# Changing a nanobody against an HTH marR-type domain-containing protein

The target is an HTH marR-type domain-containing protein from the Terrabacteria group.

Target sequence: MADGELPALLALTFRAVMDGIHEQLAAEGFADVRPAHGFTFQFLSHRPDGVTAVELGEHLGVTKQAAVQLTDELEKRGYVQRRPHPVDRRSRLISLAPRGWACIERVVTLSRAAEAHWAELVGEDRLAQLSADLHTFVRDAASRRPVTLRPVW

Starting nanobody, numbered sequentially along the chain: EVQLVESGGGVVQPGGSLRLSCAASGFTSSTDPMYWYRQAAGIERELIAAIDKDGSTYYVDSVKGRFTISRDNSENTMYLQMNSLRAEDTGLYYCATLIPASDISYEPYWGQGTLVTVSS

Modelled complex:
Amino acid sequence: MADGELPALLALTFRAVMDGIHEQLAAEGFADVRPAHGFTFQFLSHRPDGVTAVELGEHLGVTKQAAVQLTDELEKRGYVQRRPHPVDRRSRLISLAPRGWACIERVVTLSRAAEAHWAELVGEDRLAQLSADLHTFVRDAASRRPVTLRPVW
Amino acid sequence: EVQLVESGGGVVQPGGSLRLSCAASGFTSSTDPMYWYRQAAGIERELIAAIDKDGSTYYVDSVKGRFTISRDNSENTMYLQMNSLRAEDTGLYYCATLIPASDISYEPYWGQGTLVTVSS
Repeated sequence: MADGELPALLALTFRAVMDGIHEQLAAEGFADVRPAHGFTFQFLSHRPDGVTAVELGEHLGVTKQAAVQLTDELEKRGYVQRRPHPVDRRSRLISLAPRGWACIERVVTLSRAAEAHWAELVGEDRLAQLSADLHTFVRDAASRRPVTLRPVW
Repeated sequence: EVQLVESGGGVVQPGGSLRLSCAASGFTSSTDPMYWYRQAAGIERELIAAIDKDGSTYYVDSVKGRFTISRDNSENTMYLQMNSLRAEDTGLYYCATLIPASDISYEPYWGQGTLVTVSS
């Protein structure tokens, strides 16, 4: 029976998993990336032709100015790149640079290892069911407006 | 079915060169990033280079200036030109790619590896 502790457990679990992943990323030369950057990388990875700062801001739930500042930081670190918009010369397209793609691949591999460890703790069938239940909740939340999917840190 | 097959490994003396190839099938490579990894004995795989759909590249410091990654999208083939090889470059070299599976997940694909041995 849940006593209202699930949000805290989810946050603690996410932090524990991500801390382990980012410790390994830092050891591999990705020390200048934080978990919150992952949502930007994920969004850009599905839009390889690029997005505008306005579109990125809308996805992250932040202002255009905040999205531009984030983009400046990530570009300086080599994770994203910008190019002129082919039609609208007033705007720039933001996309992942190859270092950003390298970081995503490392996170994917490390995440799969973390899930394998989790399966050792609770069993593969139970972890699969948990994943299915989380997908169900996320699909319902997304059908009502994906305002709550942005990073919290 | 996505398949990656590496080739071009072999034995070479220090200072020598090798050209590795990675033939990809079962997917479109025009938008998918591609990667080279290497694994020395007793060590975990390490990323050494990445290339995106536009041919832009990333290298780790230990190979920068010596290795060149490239791709031919019309042949679904990626290459790694390795020059000025050193003993520490010895290892199994893998190509890899990452394909979106959903909005929040990816499916990684790996080749089986090609062995590079740098020895006198």

All structures and outcomes here are computed predictions, not laboratory measurements.

## Step 1: Leu98→His

The binder's Leu98, in CDR3, rests against Ile104, Glu105 and Val108 of a target helix. With histidine there, predicted binding is reduced, and the starting sequence remains the working design. The variant cannot be placed reliably on the target; a polar ring probably suits this largely nonpolar patch poorly.

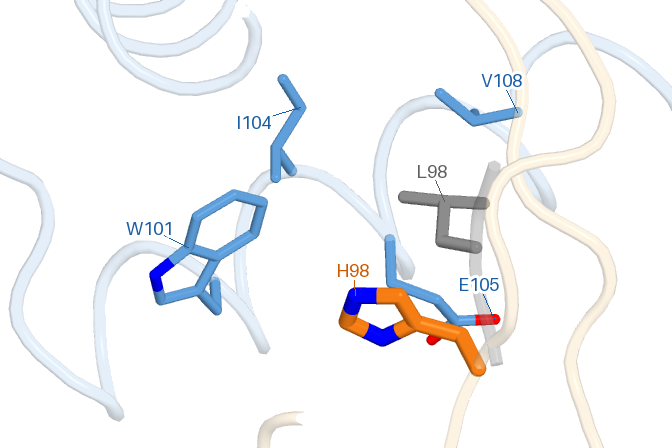
Leu98→His beside target Trp101, Ile104, Glu105 and Val108, with the old side chain gray, the new one orange and target residues blue. The close-ups each come from a single predicted structure, whose polar contacts are dashed; the text follows the consensus of the predictions, so the two can differ.

## Step 2: Ala101→Val

Ala101, in CDR3, makes no lasting contact with the target. Valine leaves predicted binding essentially unchanged and is not kept. It finds no partner either, which likely explains the indifference.

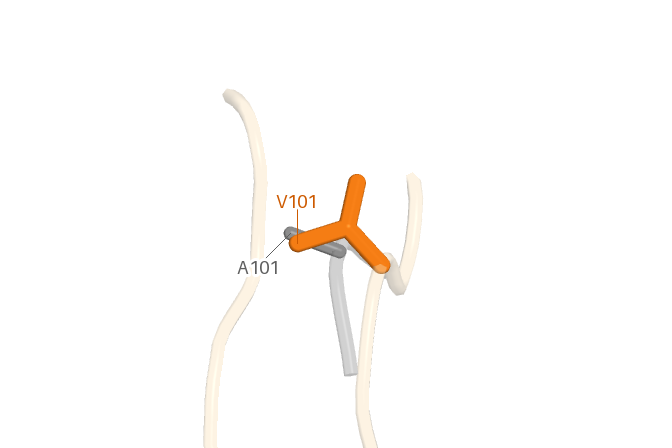
Ala101→Val, with no target residue near enough to draw.

## Step 3: Leu98→Val

This change shortens the binder side chain that meets target Ile104, Glu105 and Val108. The variant is predicted to bind more weakly, so leucine stays. Valine reaches only Glu105, suggesting that the position needs length as well as nonpolar character.

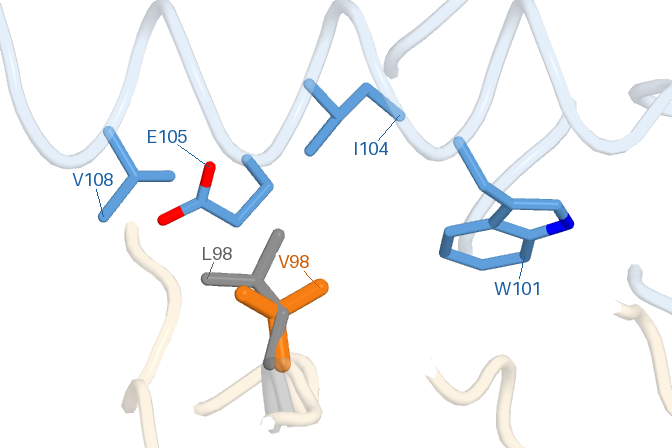
Leu98→Val beside target Trp101, Ile104, Glu105 and Val108.

## Step 4: Ser56→Asp

Ser56, in CDR2, lies against the target's Pro98. The aspartate variant is predicted to bind far more tightly and becomes the working design. Asp56 still touches Pro98, while the binder's framework Tyr37 gains a hydrogen bond to target Arg106. The new negative charge may complement the target's nearby Arg83, although no salt bridge between them appears at this step.

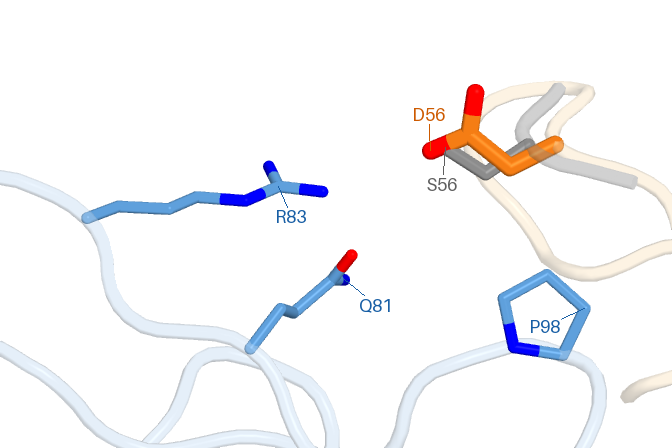
Ser56→Asp near target Gln81, Arg83 and Pro98.

## Step 5: Tyr35→Ser, Ala50→Arg and Thr57→Ile

Tyr35, in CDR1, contacts target Trp101 and Glu105 and hydrogen-bonds to the Trp101 backbone. In CDR2, Ala50 grazes target Pro98 and Ala102, and Thr57 grazes Pro98. Together the changes are expected to hurt greatly, and none is kept.

Ser35 hydrogen-bonds to Glu105, Arg50 meets Trp101 and forms a salt bridge with Glu105, and Ile57 stays peripheral. Binder Asp103 gains a backbone hydrogen bond to target His46, but binder Pro33, Tyr37 and Leu98 lose contact with target Trp101, Arg106 and Ile104, respectively. The new polar links may not repay the disturbed packing, though no single change can be blamed.

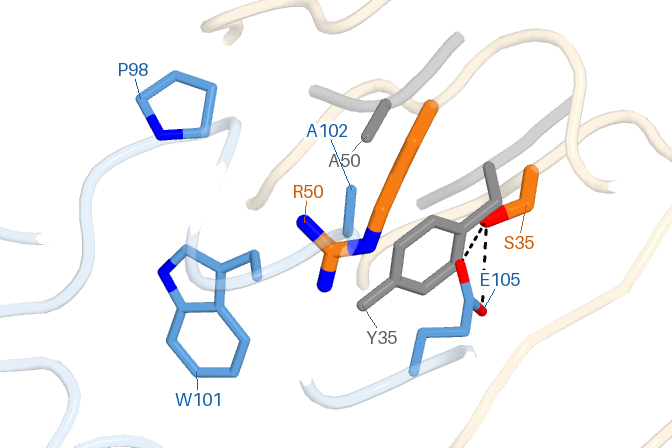
Tyr35→Ser and Ala50→Arg with target Pro98, Trp101, Ala102 and Glu105.

## Step 6: Ser102→Ala, Asp103→Ala and Tyr106→Ala

In CDR3, Ser102, Asp103 and Tyr106 make backbone hydrogen bonds to target His46, Gln42 and Arg112, respectively. Tyr106 also nestles among target Ser45, His46, Ile104 and Val108, hydrogen-bonding to Ser45. The variant scores far below the working design and is dropped.

Ala102 and Ala106 retain their backbone bonds, Ala103 only brushes His46, and binder Pro108 gains contact with target Val108. Losing the tyrosine ring's packing is a plausible cause, but this step does not isolate it.

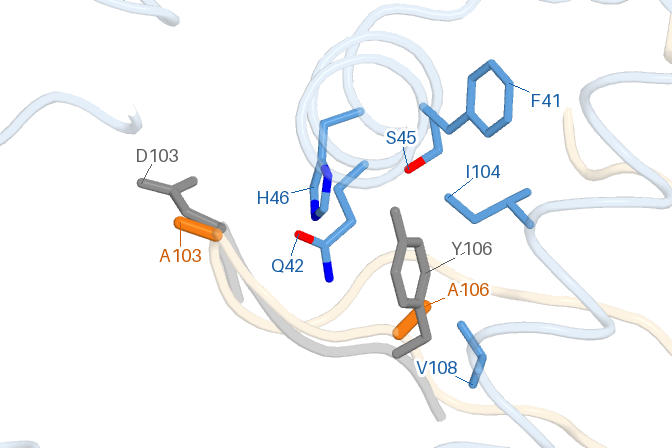
Tyr106→Ala and Asp103→Ala near target Gln42, Ser45, His46, Ile104 and Val108.

## Step 7: Lys53→Ser

Lys53, in CDR2, lies along target loop residues Pro48 and Asp49, forming a salt bridge with Asp49 while sitting near the like-charged target Arg83. Serine is predicted to be very harmful, so lysine stays. Ser53 holds no steady contact and is probably too short to reach the loop.

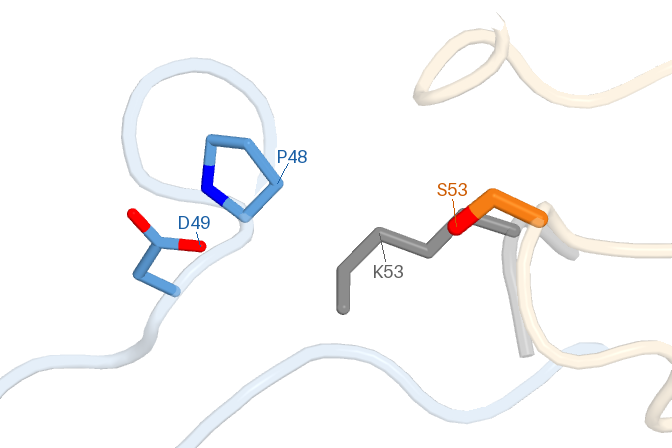
Lys53→Ser beside target Pro48 and Asp49.

## Step 8: Asp56→Trp

Here a large aromatic residue replaces the binder aspartate that touches target Pro98. Predicted binding is sharply reduced, and aspartate is retained. Trp56 still meets Pro98, but binder Tyr37 loses its hydrogen bond to target Arg106. Added bulk, lost charge or both may be responsible.

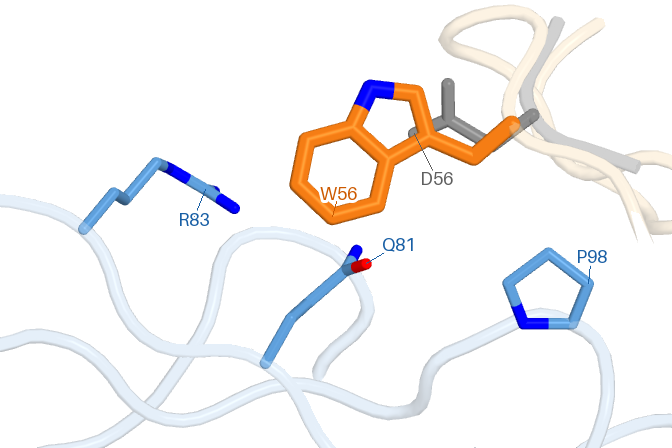
Asp56→Trp near target Gln81, Arg83 and Pro98.

## Step 9: Lys53→Val

Valine replaces the binder lysine that contacts target Pro48 and Asp49. The variant is predicted to bind far more weakly and is set aside. Val53 keeps neither contact. Since polar serine and nonpolar valine fare alike, insufficient reach is the likely shared problem.

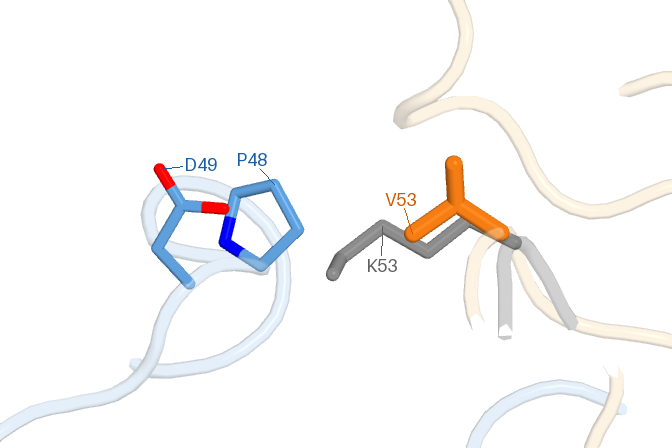
Lys53→Val beside target Pro48 and Asp49.

## Step 10: Asp56→Asn

The binder's Asp56, against target Pro98, becomes a neutral amide of similar size. This is expected to hurt, and the working design stands. Asn56 preserves the Pro98 contact, so the comparison suggests that negative charge itself matters here.

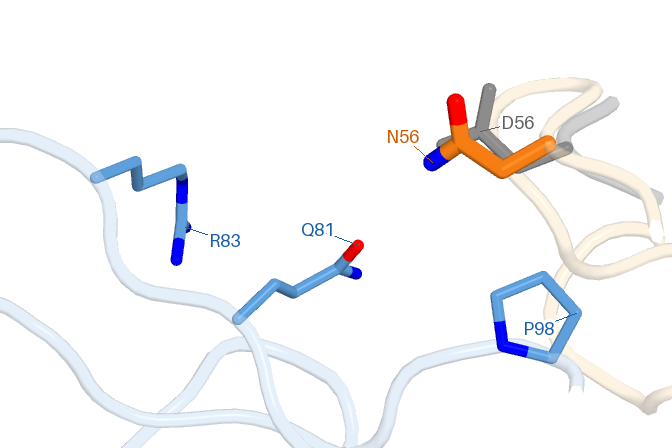
Asp56→Asn near target Gln81, Arg83 and Pro98.

## Step 11: Ile104→Pro

The binder's own Ile104, in CDR3, leans on target Gln42. With proline, the variant scores far below the working design and is discarded. No dependable bound arrangement emerges, so contacts cannot explain the result. Proline restricts the backbone and lacks an amide hydrogen, which could distort the loop.

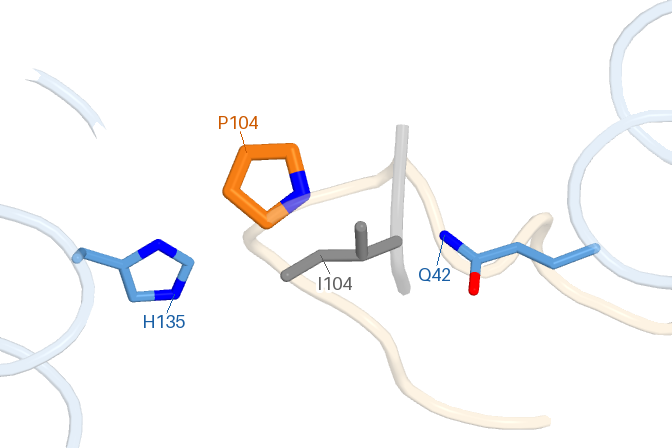
Ile104→Pro, overlaid on the working design's pose, with target Gln42 and His135.

## Step 12: Pro108→Phe

Pro108, in CDR3, sits against target Arg112. Phenylalanine is predicted to be harmful and is not adopted. Its ring meets target Glu105 instead, while binder Leu98 loses that contact. Binder Tyr37 also loses its hydrogen bond to target Arg106, and binder Glu107 its salt bridge with Arg112. The bulky ring seems to unsettle its neighbors.

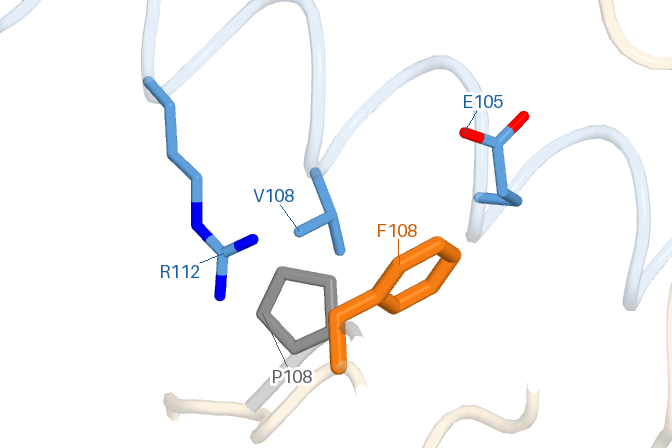
Pro108→Phe with target Glu105, Val108 and Arg112.

## Step 13: Ser29→Phe, Asp32→Asn and Pro108→Ser

Ser29 and Asp32, in CDR1, have no consistent target partners, whereas binder Pro108 touches target Arg112. Predicted binding is greatly improved, and all three changes enter the working design.

Ser108 hydrogen-bonds to Arg112, while Phe29 and Asn32 still lack partners. Binder Glu107 loses its salt bridge with Arg112, and binder Tyr106 its packing against target Ser45. The new hydrogen bond may contribute, but indirect effects of the CDR1 changes cannot be separated from it.

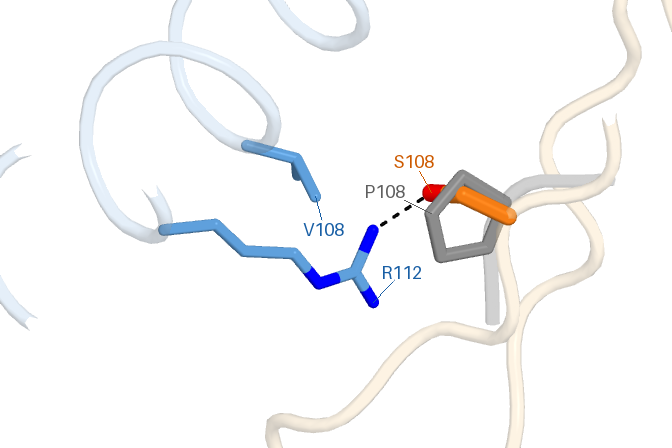
Pro108→Ser beside target Val108 and Arg112.

## Step 14: Pro33→Val, Lys53→Thr and Pro100→Ile

Pro33 in CDR1 contacts target Trp101, Lys53 in CDR2 engages target Pro48 and Asp49, and Pro100 in CDR3 meets target His46. The combination is expected to hurt severely and is not carried forward.

Val33 and Ile100 keep the prolines' partners, and binder Asp52 gains contact with target Pro98, but Thr53 loses hold of the loop. This echoes the other short residues at position 53, although removing the prolines may also cost rigidity.

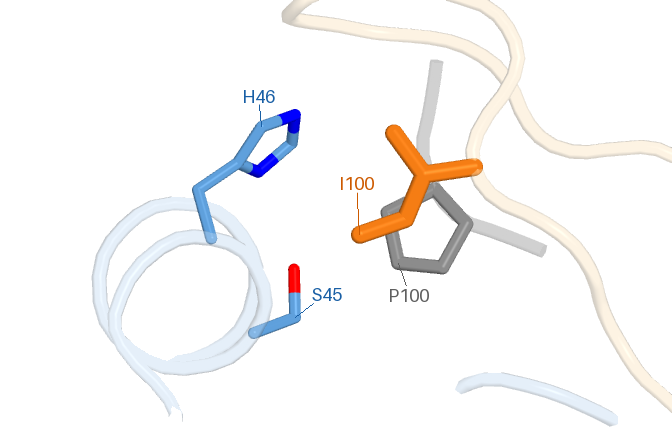
Pro100→Ile beside target Ser45 and His46.

## Step 15: Lys53→Leu, Tyr58→Trp and Glu107→Ser

Binder Lys53 touches target Pro48 and pairs with Asp49. Tyr58, in CDR2, covers target Phe30, Pro98, Arg99 and Ala102, while Glu107, in CDR3, skims target Arg112. Predicted binding is about the same, so the working design stays.

Leu53 retains Pro48 without the salt bridge, Trp58 and Ser107 keep their predecessors' contacts, and binder Asp52 now touches target Trp101. Reaching Pro48 may therefore matter more than charge at position 53, though the other changes could mask a loss.

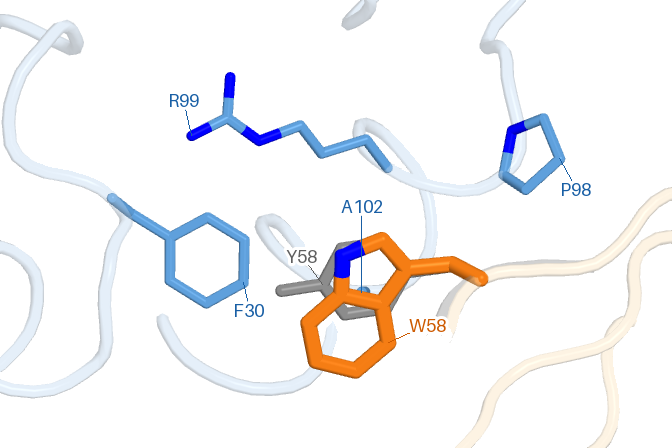
Tyr58→Trp with target Phe30, Pro98, Arg99 and Ala102.

## The design with Ser29→Phe, Asp32→Asn, Ser56→Asp and Pro108→Ser

The best design overall comes from step 13 and is predicted to bind far more tightly than the start. In its confidently modelled interface, binder Asp56 forms a salt bridge with target Arg83.

Final sequence: EVQLVESGGGVVQPGGSLRLSCAASGFTFSTNPMYWYRQAAGIERELIAAIDKDGDTYYVDSVKGRFTISRDNSENTMYLQMNSLRAEDTGLYYCATLIPASDISYESYWGQGTLVTVSS

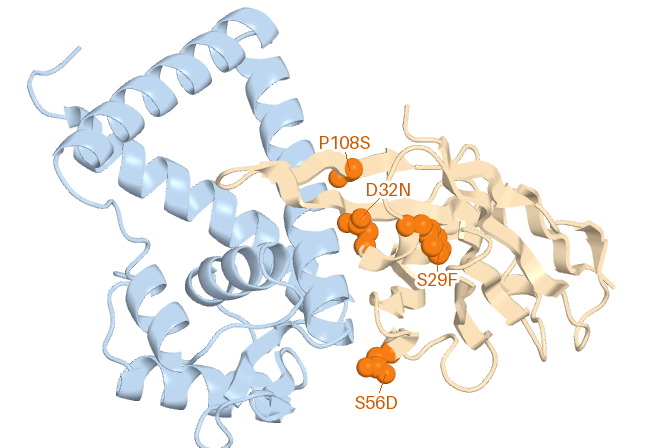
The final complex, with the target pale blue, the binder pale orange and the changed side chains as orange spheres.

## What this target wants from a binder

The predictions favor nonpolar and aromatic cover for the target helix running from Pro98 to Arg112. The binder supplies it through Pro33, Tyr35, Tyr37, Leu47, Tyr58, Leu98 and Tyr106, with leucine preferred to valine or histidine at position 98. Binder Pro100, Asp103, Ile104 and Tyr106 hold the target's Gln42 to His46 stretch through packing and hydrogen bonds.

Around this core, the predictions favor a small acidic residue at binder position 56 and a side chain at 53 long enough to reach target Pro48, such as lysine or perhaps leucine. Serine at binder position 108 is favored in company with Phe29 and Asn32.

The binder changes to avoid, as modelled, are short residues at 53, neutral or bulky ones at 56, proline at 104, phenylalanine at 108, and combinations that strip the rings from Tyr35 or Tyr106.